Side-chain substitutions in a minibinder against an Asgard TPP-binding protein

The target is a thiamine pyrophosphate (TPP) enzyme TPP-binding domain-containing protein from the Asgard group, modelled with this sequence: MAKYIREDRQPWIYCSGCSVGVVTGMIARAIDNLKIDFHKTVVVSGIGCTGRTSGYFKTGTYHTTHGRAIAFAEGVKIANPELEVIVVSGDGDIAAIGGNHLIHAARRNIDMTVVCINNFNYGMTGGQFGPTTEHGRYSQTSPRPIGVIEHPFNLVKLAASSGATFVARWTAVQARRATKSIEKGIKKEGFSFVEIIGACPTEYGRMNRLGDGLAMHKHLLEVAEIQNGLPPHEAELDYEKRIVCGEFVDIVKPEYTNVLREMHQKLKG

The starting design is a minibinder of 68 residues: QYRIVLESVRLSRDGRRVLYTATVYDEQGRFSALLLGAAPAVPNSPRRNVERALAEARRLVDLILGNN

This is the structural model for those sequences.
């Protein structure tokens, strides 16, 4: 059954009612659907609730230090371009501490798929606000009555503007669509970014009085609006009112490791 | 028609909630999700607490995996 999942690593360490276990399932399903050689597949994660995700796969796995998942994945891909490289991590790891690596990996168009689980905070560290936490929301580091005074990144816009060749957003309650986008990202010869909007009931939900996991996932279902093909600068995210979902970028550009190989062949003759 | 397997059911430290871990499989037996959850506990009733855990897991599965 779980030919890509290490069942001997139970009990699972994810937060009660959160979406991270669902995203793990999406990635496992995508790998299975594509019939990828798991001996040539690497799953990389960083720190946080999502950072333990790589440890649940039977593929080659790496659990990196804070903010380094994309940079590490680039190194793996450059050293062995035959590998299918999948990064799964939270928005804080990918877009805050690792934001420079996101921007430049996208600009290089290096062949990897980044699955970013956006739970609007750092869950495992006690619920710090992150780069996507909405203005006015509460976290342990931005508590009542003031909350977050910054404005959030829109990661779809950031990835698209940085040059990612495949960009999508889904919520955790759109598992089949999200799985399909992950499959497309894996098949893409270039940098793919798939954002999954998820729930974090134990920290973000508690601090903002959003209910339990069931209530938070019901909310995602209510506010998700599918608009495939929408220009990425129009892919708005408003947790209360409307989460624009879909596939927003699917273009072709020379892939970094292919260009390096071609250049190397020219210099040798 | 997802299948749910409760891997663990235990009481919270204060005994007020039942905590559970569930593995979810599709009709073809493929792993689809891991759910961890909590529901209000019934004192001194392990059978009722297992039933509550499964009911909560079913509701989450139907919501999360039943629509897209």
């Amino acid at each position: 059954m779980a030919k890509y999942i290490r069942e001997d690593r139970q009990p699972w360490i994810y937060c009660s009612g959160c979406s991270v276990g669902v995203v793990t399932g999406m990635i496992a399903r995508a790998i299975d659907n594509l019939k990828i050689d798991f001996h040539k597949t690497v799953v990389v994660s960083g720190i946080g609730c999502t950072g333990r995700t790589s440890g649940y796969f039977k593929t080659g796995t790496y659990h990196t230090t804070h903010g380094r998942a994309i940079a590490f994945a680039e190194g793996v891909k450059i050293a062995n371009p035959e590998l299918e490289v999948i990064v799964v991590s939270g928005d804080g790891d990918i877009a805050a501490i690792g934001g420079n690596h996101l921007i430049h990996a996208a600009r290089r168009n290096i062949d990897m798929t980044v699955v970013c689980i956006n739970n609007f905070n750092y869950g495992m560290t006690g619920g710090q606000f992150g780069p996507t936490t909405e203005h006015g929301r509460y976290s342990q580091t931005s508590p009542r009555p003031i909350g977050v005074i910054e404005h959030p990144f829109n990661l779809v816009k950031l990835a698209a503007s940085s040059g990612a060749t495949f960009v999508a957003r889904w919520t955790a309650v759109q598992a089949r669509r999200a799985t399909k986008s992950i499959e497309k990202g894996i098949k893409k010869e270039g940098f793919s970014f798939v954002e999954i909007i998820g729930a974090c009931p134990t920290e973000y939900g508690r601090m903002n009085r959003l209910g339990d996991g069931l209530a938070m996932h019901k909310h995602l279902l209510e506010v998700a609006e599918i608009q495939n093909g929408l220009p990425p600068h129009e892919a708005e995210l408003d947790y209360e009112k409307r989460i624009v979902c879909g596939e927003f970028v699917d273009i072709v550009k020379p892939e970094y490791t292919n260009v390096l190989r071609e250049m190397h062949q020219k210099l040798k003759g | 028609q997802y299948r749910i397997v409760l891997e663990s059911v235990r009481l919270s430290r204060d005994g007020r909630r039942v905590l559970y871990t569930a593995t979810v499989y599709d009709e073809q037996g493929r792993f689809s999700a891991l759910l961890l959850g909590a529901a209000p506990a019934v004192p001194n009733s392990p059978r009722r607490n297992v039933e509550r855990a499964l009911a909560e897991a079913r509701r989450l599965v139907d919501l999360i995996l039943g629509n897209n």

The binder's third strand runs past target W12 and Y14 and makes backbone hydrogen bonds with target G17 and G21. The loop before it meets target R29, D32 and N33, while the binder's helix lies against target V22, L214, H217 and K218.

All structures and effects here come from comparing computer predictions of the interface, and none is measured. Each variant is made from the template, the best design so far, and replaces it only if predicted to be better.

In the starting design, binder R59 sits on the helix against target L214. Is the R59→E variant predicted to be worse at binding than the template? No, it is better. The glutamate still touches L214 and adds a salt bridge to target K218. The likely benefit lies in removing a positive charge beside that lysine, whether or not the bridge itself adds much. R59→E joins the template.

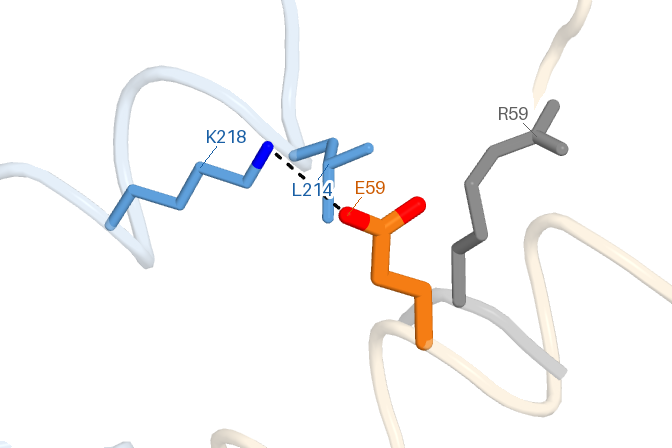
Binder R59→E beside target L214 and K218, with the old side chain in gray, the new one in orange and target residues in blue. Each close-up shows one of several predicted models, with close polar atoms joined by dashes; the description keeps to bonds found in a majority of the models.

On the third strand, binder L36 touches target Y14 and pairs its backbone with target G17. Suppose someone swaps in L36→R. Would that be an upgrade for predicted binding? No, more of a wash. Arginine keeps these contacts, touches target C15 and hydrogen-bonds to the backbone of target W12 and Y14. Losses nearby, including the bond from binder A38 to target S16, may offset the gains.

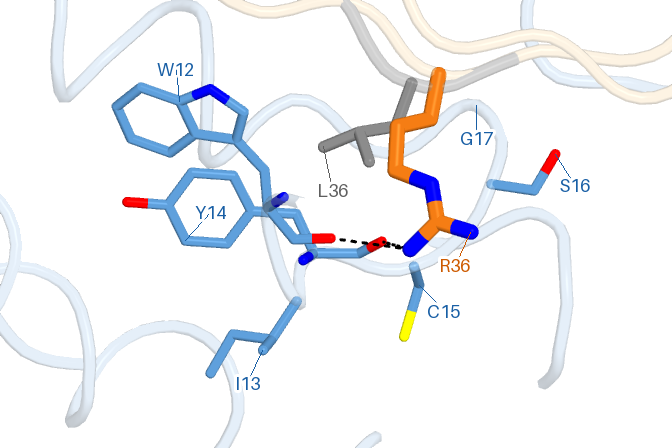
Binder L36→R with the target stretch from W12 to G17.

Binder L34, on the same strand, rests on target G21 and shares a backbone hydrogen bond with it. Which better describes the L34→F variant, a stronger binder than the template or a weaker one? Neither, as it is predicted to bind equivalently. The ring keeps both interactions and reaches target Y56, which suggests spare room that brings little reward when filled.

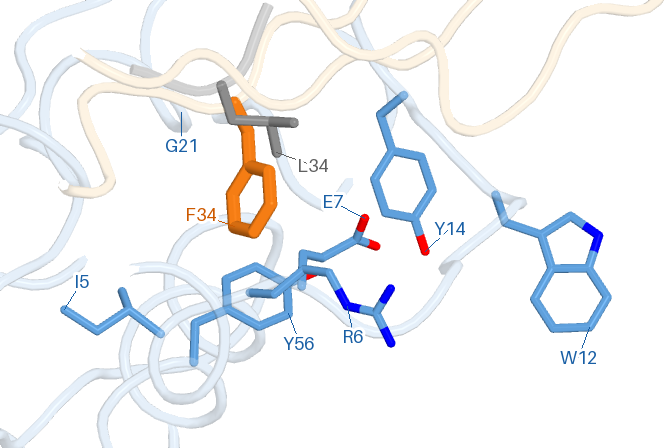
Binder L34→F among target W12, Y14, G21 and Y56.

The binder's terminal residue, N68, hydrogen-bonds to the backbone of target V173, touches target L221 and bonds through its own backbone to target R177. Relative to the template, is the N68→V variant a tighter or a looser binder? Looser, by prediction. Only the R177 bond survives at this position. Valine has no side-chain amide to offer the target backbone, which probably leaves the binder's tail less well anchored. N68 stays.

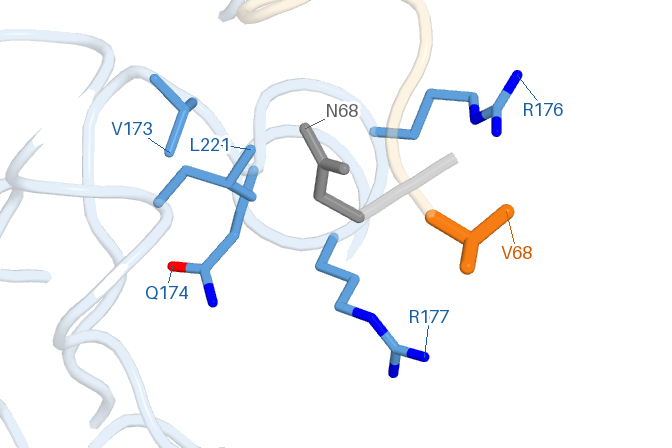
Binder N68→V near target V173, R177 and L221.

The substitution L34→M puts a flexible side chain in place of the strand leucine lying on target G21. Say you need a binder at least as good as the template. Does this variant clear that bar? Yes, it is predicted to match it. Methionine holds on to G21 and spreads over target W12, Y14, T24 and Y56, yet the wider contact brings no clear benefit.

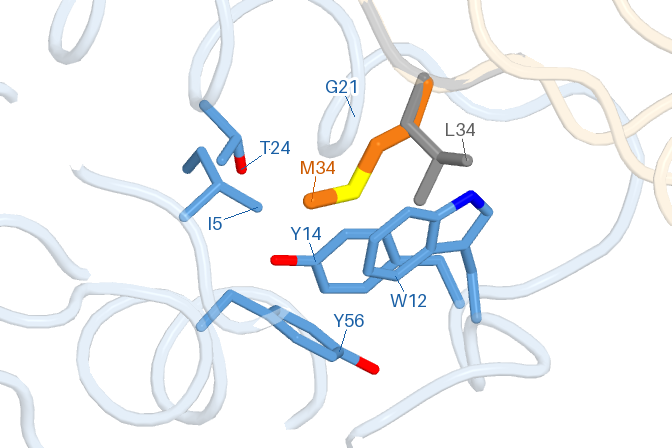
Binder L34→M with target W12, Y14, G21, T24 and Y56.

Binder L63 extends from the helix to target H217 and K218. Is the L63→Y variant expected to bind worse than the template? Yes, far worse. Tyrosine touches K218 but loses H217, and the salt bridge from binder E59 to K218 disappears. The large ring probably cannot sit where leucine does and disturbs the fit between the helices. The template keeps L63.

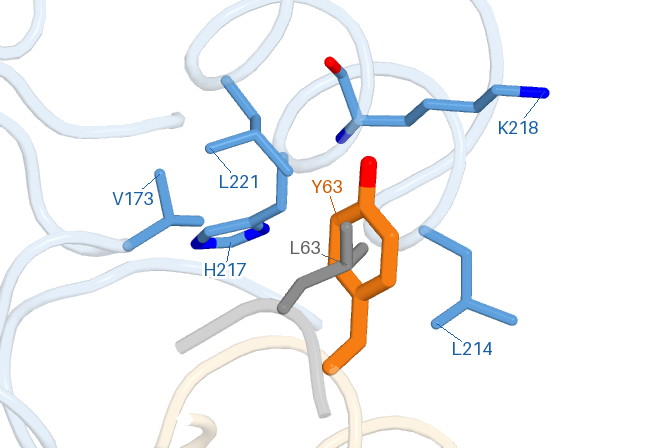
Binder L63→Y facing target L214, H217, K218 and L221.

Suppose L36→I replaces the binder's strand leucine, which meets target Y14 and G17. Would that be an upgrade? No, predicted binding is about the same. Isoleucine retains both contacts and touches target S16, while binder A38 loses its bond to that serine. Moving the side chain's branch point seems to matter little.

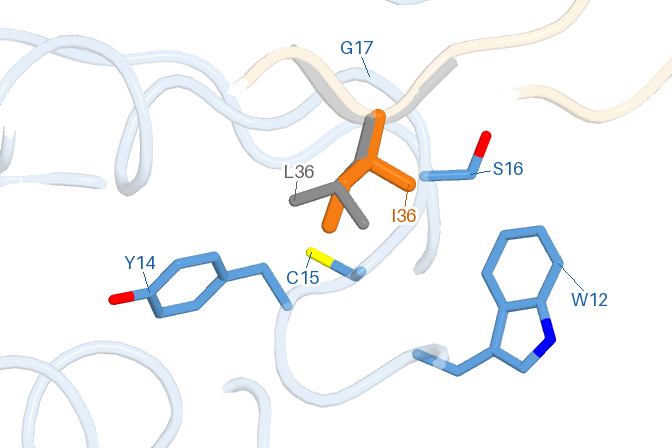
Binder L36→I alongside target Y14, S16 and G17.

Binder A33, also on the third strand, only grazes target G21, V22 and G25. Is the A33→I variant better described as a stronger binder than the template, or a weaker one? Neither, since its computed binding is equivalent. Isoleucine settles against V22, but binder F31 loses touch with target T24, so one contact may simply be traded for another.

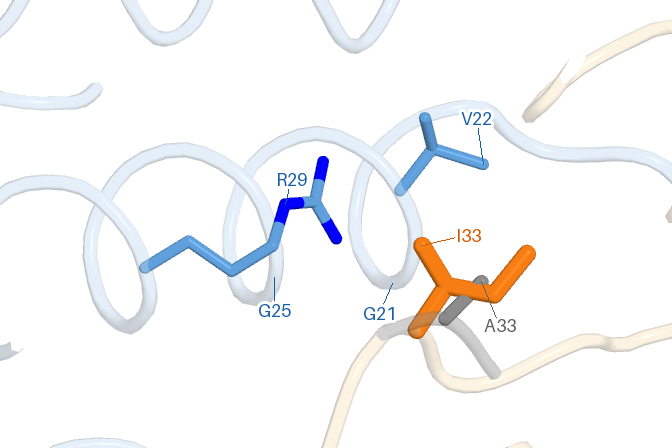
Binder A33→I opposite target G21, V22, G25 and R29.

Near the end of the helix, binder L65 hydrogen-bonds through its backbone to target R176. Does the L65→Y variant bind more tightly or more loosely than the template? More tightly, in the prediction. Tyrosine keeps the bond and lies against target A175. Elsewhere, binder A33 gains contact with target V22 and binder N68 bonds to target Q174, though binder F31 leaves target T24. The ring plausibly helps seat this end of the helix. L65→Y is carried forward with R59→E.

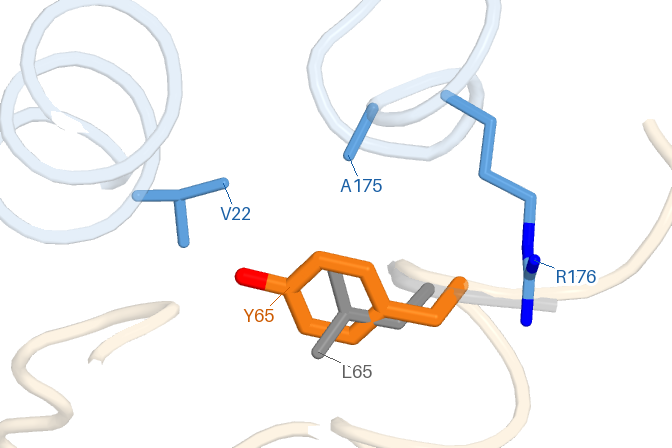
Binder L65→Y near target V22, A175 and R176.

In this template, binder Y2, in the opening loop, leans on target R176. If you need a binder at least as good, does the Y2→D variant qualify? Yes, its predicted binding matches. Aspartate makes no lasting contact with the target, despite a charge that could attract R176. The tyrosine's contact therefore looks dispensable, although with nothing gained Y2 stays.

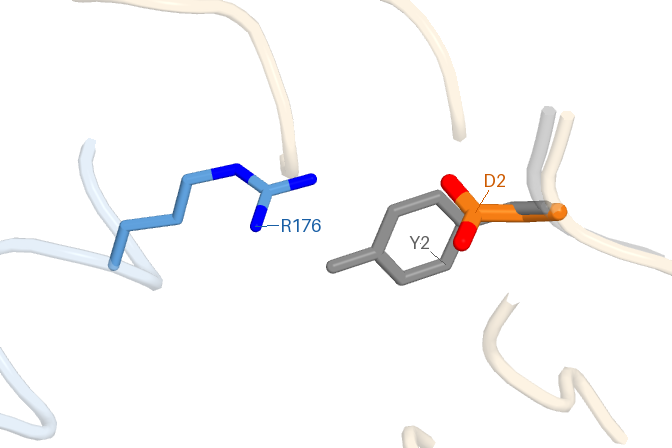
Binder Y2→D and target R176.

Binder Y65 now covers target A175 and bonds through its backbone to target R176. Is the Y65→R variant predicted to bind worse than the template? Yes, it is worse. The backbone bond remains, but the A175 contact goes and the new positive charge sits close to target R29 and R176. Repulsion and lost packing probably both contribute, and Y65 is kept.

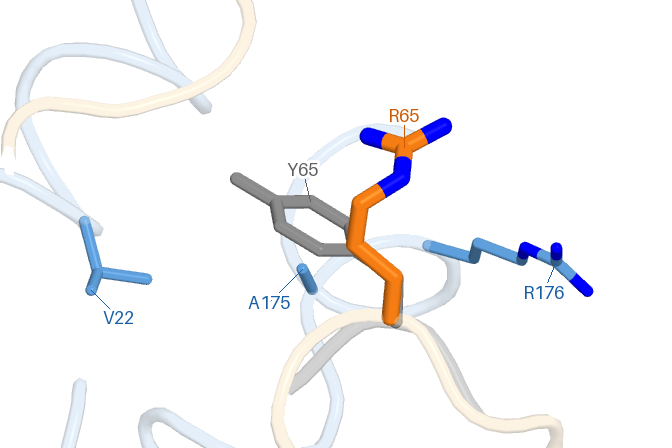
Binder Y65→R with target V22, A175 and R176.

In the current template, binder L34 touches target W12 and Y14 while pairing its backbone with target G21. Suppose someone swaps in L34→E. Would predicted binding improve? No, it is a wash. Glutamate gives up Y14 and the G21 bond, but forms a salt bridge with target R9 and a hydrogen bond with W12. These polar partners may compensate for what is lost.

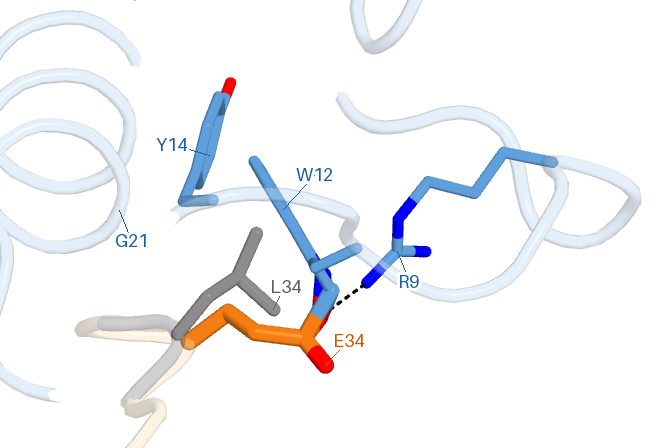
Binder L34→E among target R9, W12, Y14 and G21.

Binder L36 now lies against target Y14 and C15, its backbone still bonded to target G17. Which describes the L36→T variant, stronger than the template or weaker? Neither, for its modelled binding is equivalent. Threonine exchanges the packing for a hydrogen bond to the backbone of C15. The G17 bond persists and may matter more than the side chain.

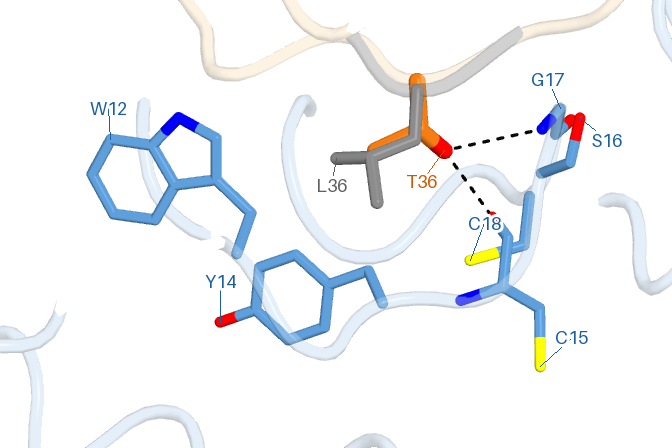
Binder L36→T beside target Y14, C15 and G17.

The substitution L36→N puts a polar amide where that same leucine meets target Y14 and C15. Relative to the template, is this variant tighter or looser? Neither, as predicted affinity matches. Asparagine retains only the backbone bond to target G17, while binder T21 picks up target W12. Side-chain packing at binder position 36 appears optional.

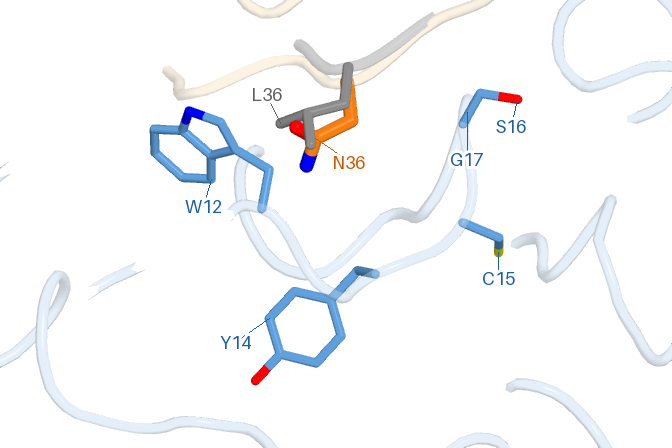
Binder L36→N near target W12, Y14, C15 and G17.

On the helix, binder E59 touches target L214 and forms a salt bridge with target K218. You again need a binder at least as good as the template. Does E59→Y clear the bar? Yes, it is predicted to draw level. Tyrosine rests against both residues without a salt bridge. Its packing may replace the bridge, or avoiding the original positive charge may be what counts. E59 remains.

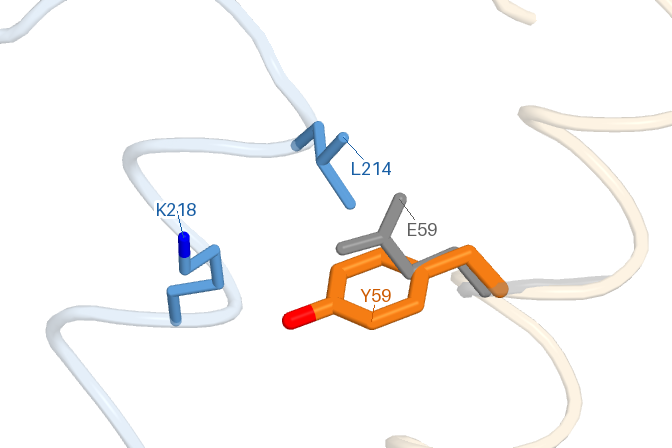
Binder E59→Y with target L214 and K218.

Next along the helix, binder L60 contacts target L214 and H217. Is the L60→Y variant worse at binding than the template? No, it is computed to be equivalent. Tyrosine preserves both contacts, reaches target G213 and hydrogen-bonds to the backbone of L214. This position seems to have the room for a ring that binder position 63 lacks.

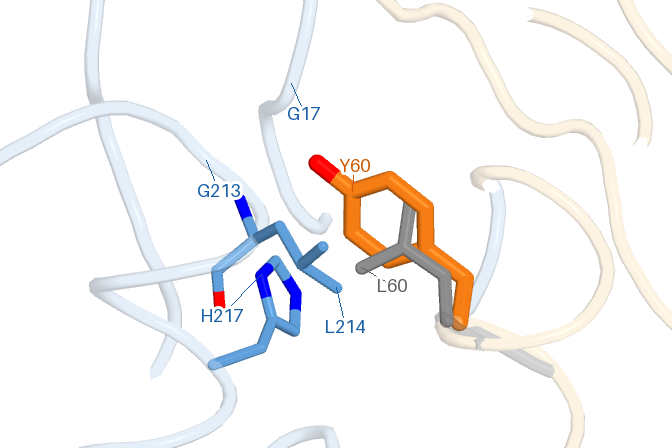
Binder L60→Y facing target G213, L214 and H217.

Suppose L36→I is made in the template that now carries Y65, where the strand leucine meets target Y14, C15 and G17. Would it be an upgrade in this setting? No, predicted binding again holds about level. Isoleucine shifts its packing to target W12 and S16 and keeps the G17 backbone bond, the likely reason this position is so tolerant.

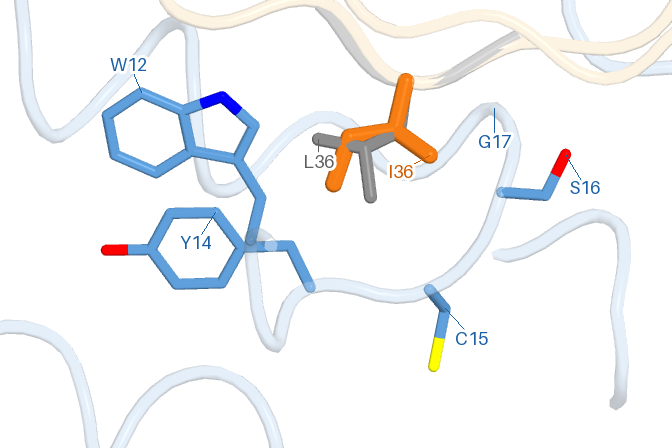
Binder L36→I with target W12, Y14, C15, S16 and G17.

The best design overall carries R59→E and L65→Y. It has a confidently modelled interface and is predicted to bind far better than the start. Its sequence is: QYRIVLESVRLSRDGRRVLYTATVYDEQGRFSALLLGAAPAVPNSPRRNVERALAEARELVDLIYGNN

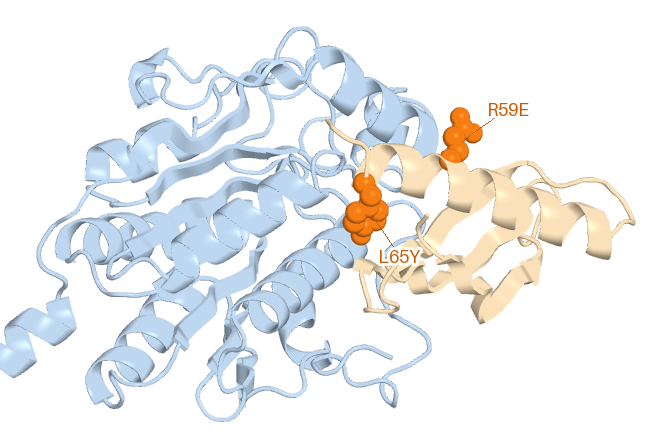
The whole final complex, with the target in pale blue, the binder in pale orange and the side chains from R59→E and L65→Y as orange spheres.

The predictions favor a binder whose helix and tail fit the target closely. They prefer leucine at binder position 63 against target H217 and K218, tyrosine at 65 over target A175, and asparagine at 68 to bond with the backbone of target V173. Binder position 59 does well with glutamate or tyrosine, and 60 with leucine or tyrosine.

Along the third strand, the predictions accept varied side chains at binder positions 34 and 36, with the backbone bond to target G17 a constant, and either alanine or isoleucine at 33. Binder D26 and R30 supply salt bridges to target R29 and D32, though no variant tests them. The choices predicted to weaken binding are arginine at binder position 59 or 65, near the target's positive charges, valine at 68 and, especially, a bulky tyrosine at 63.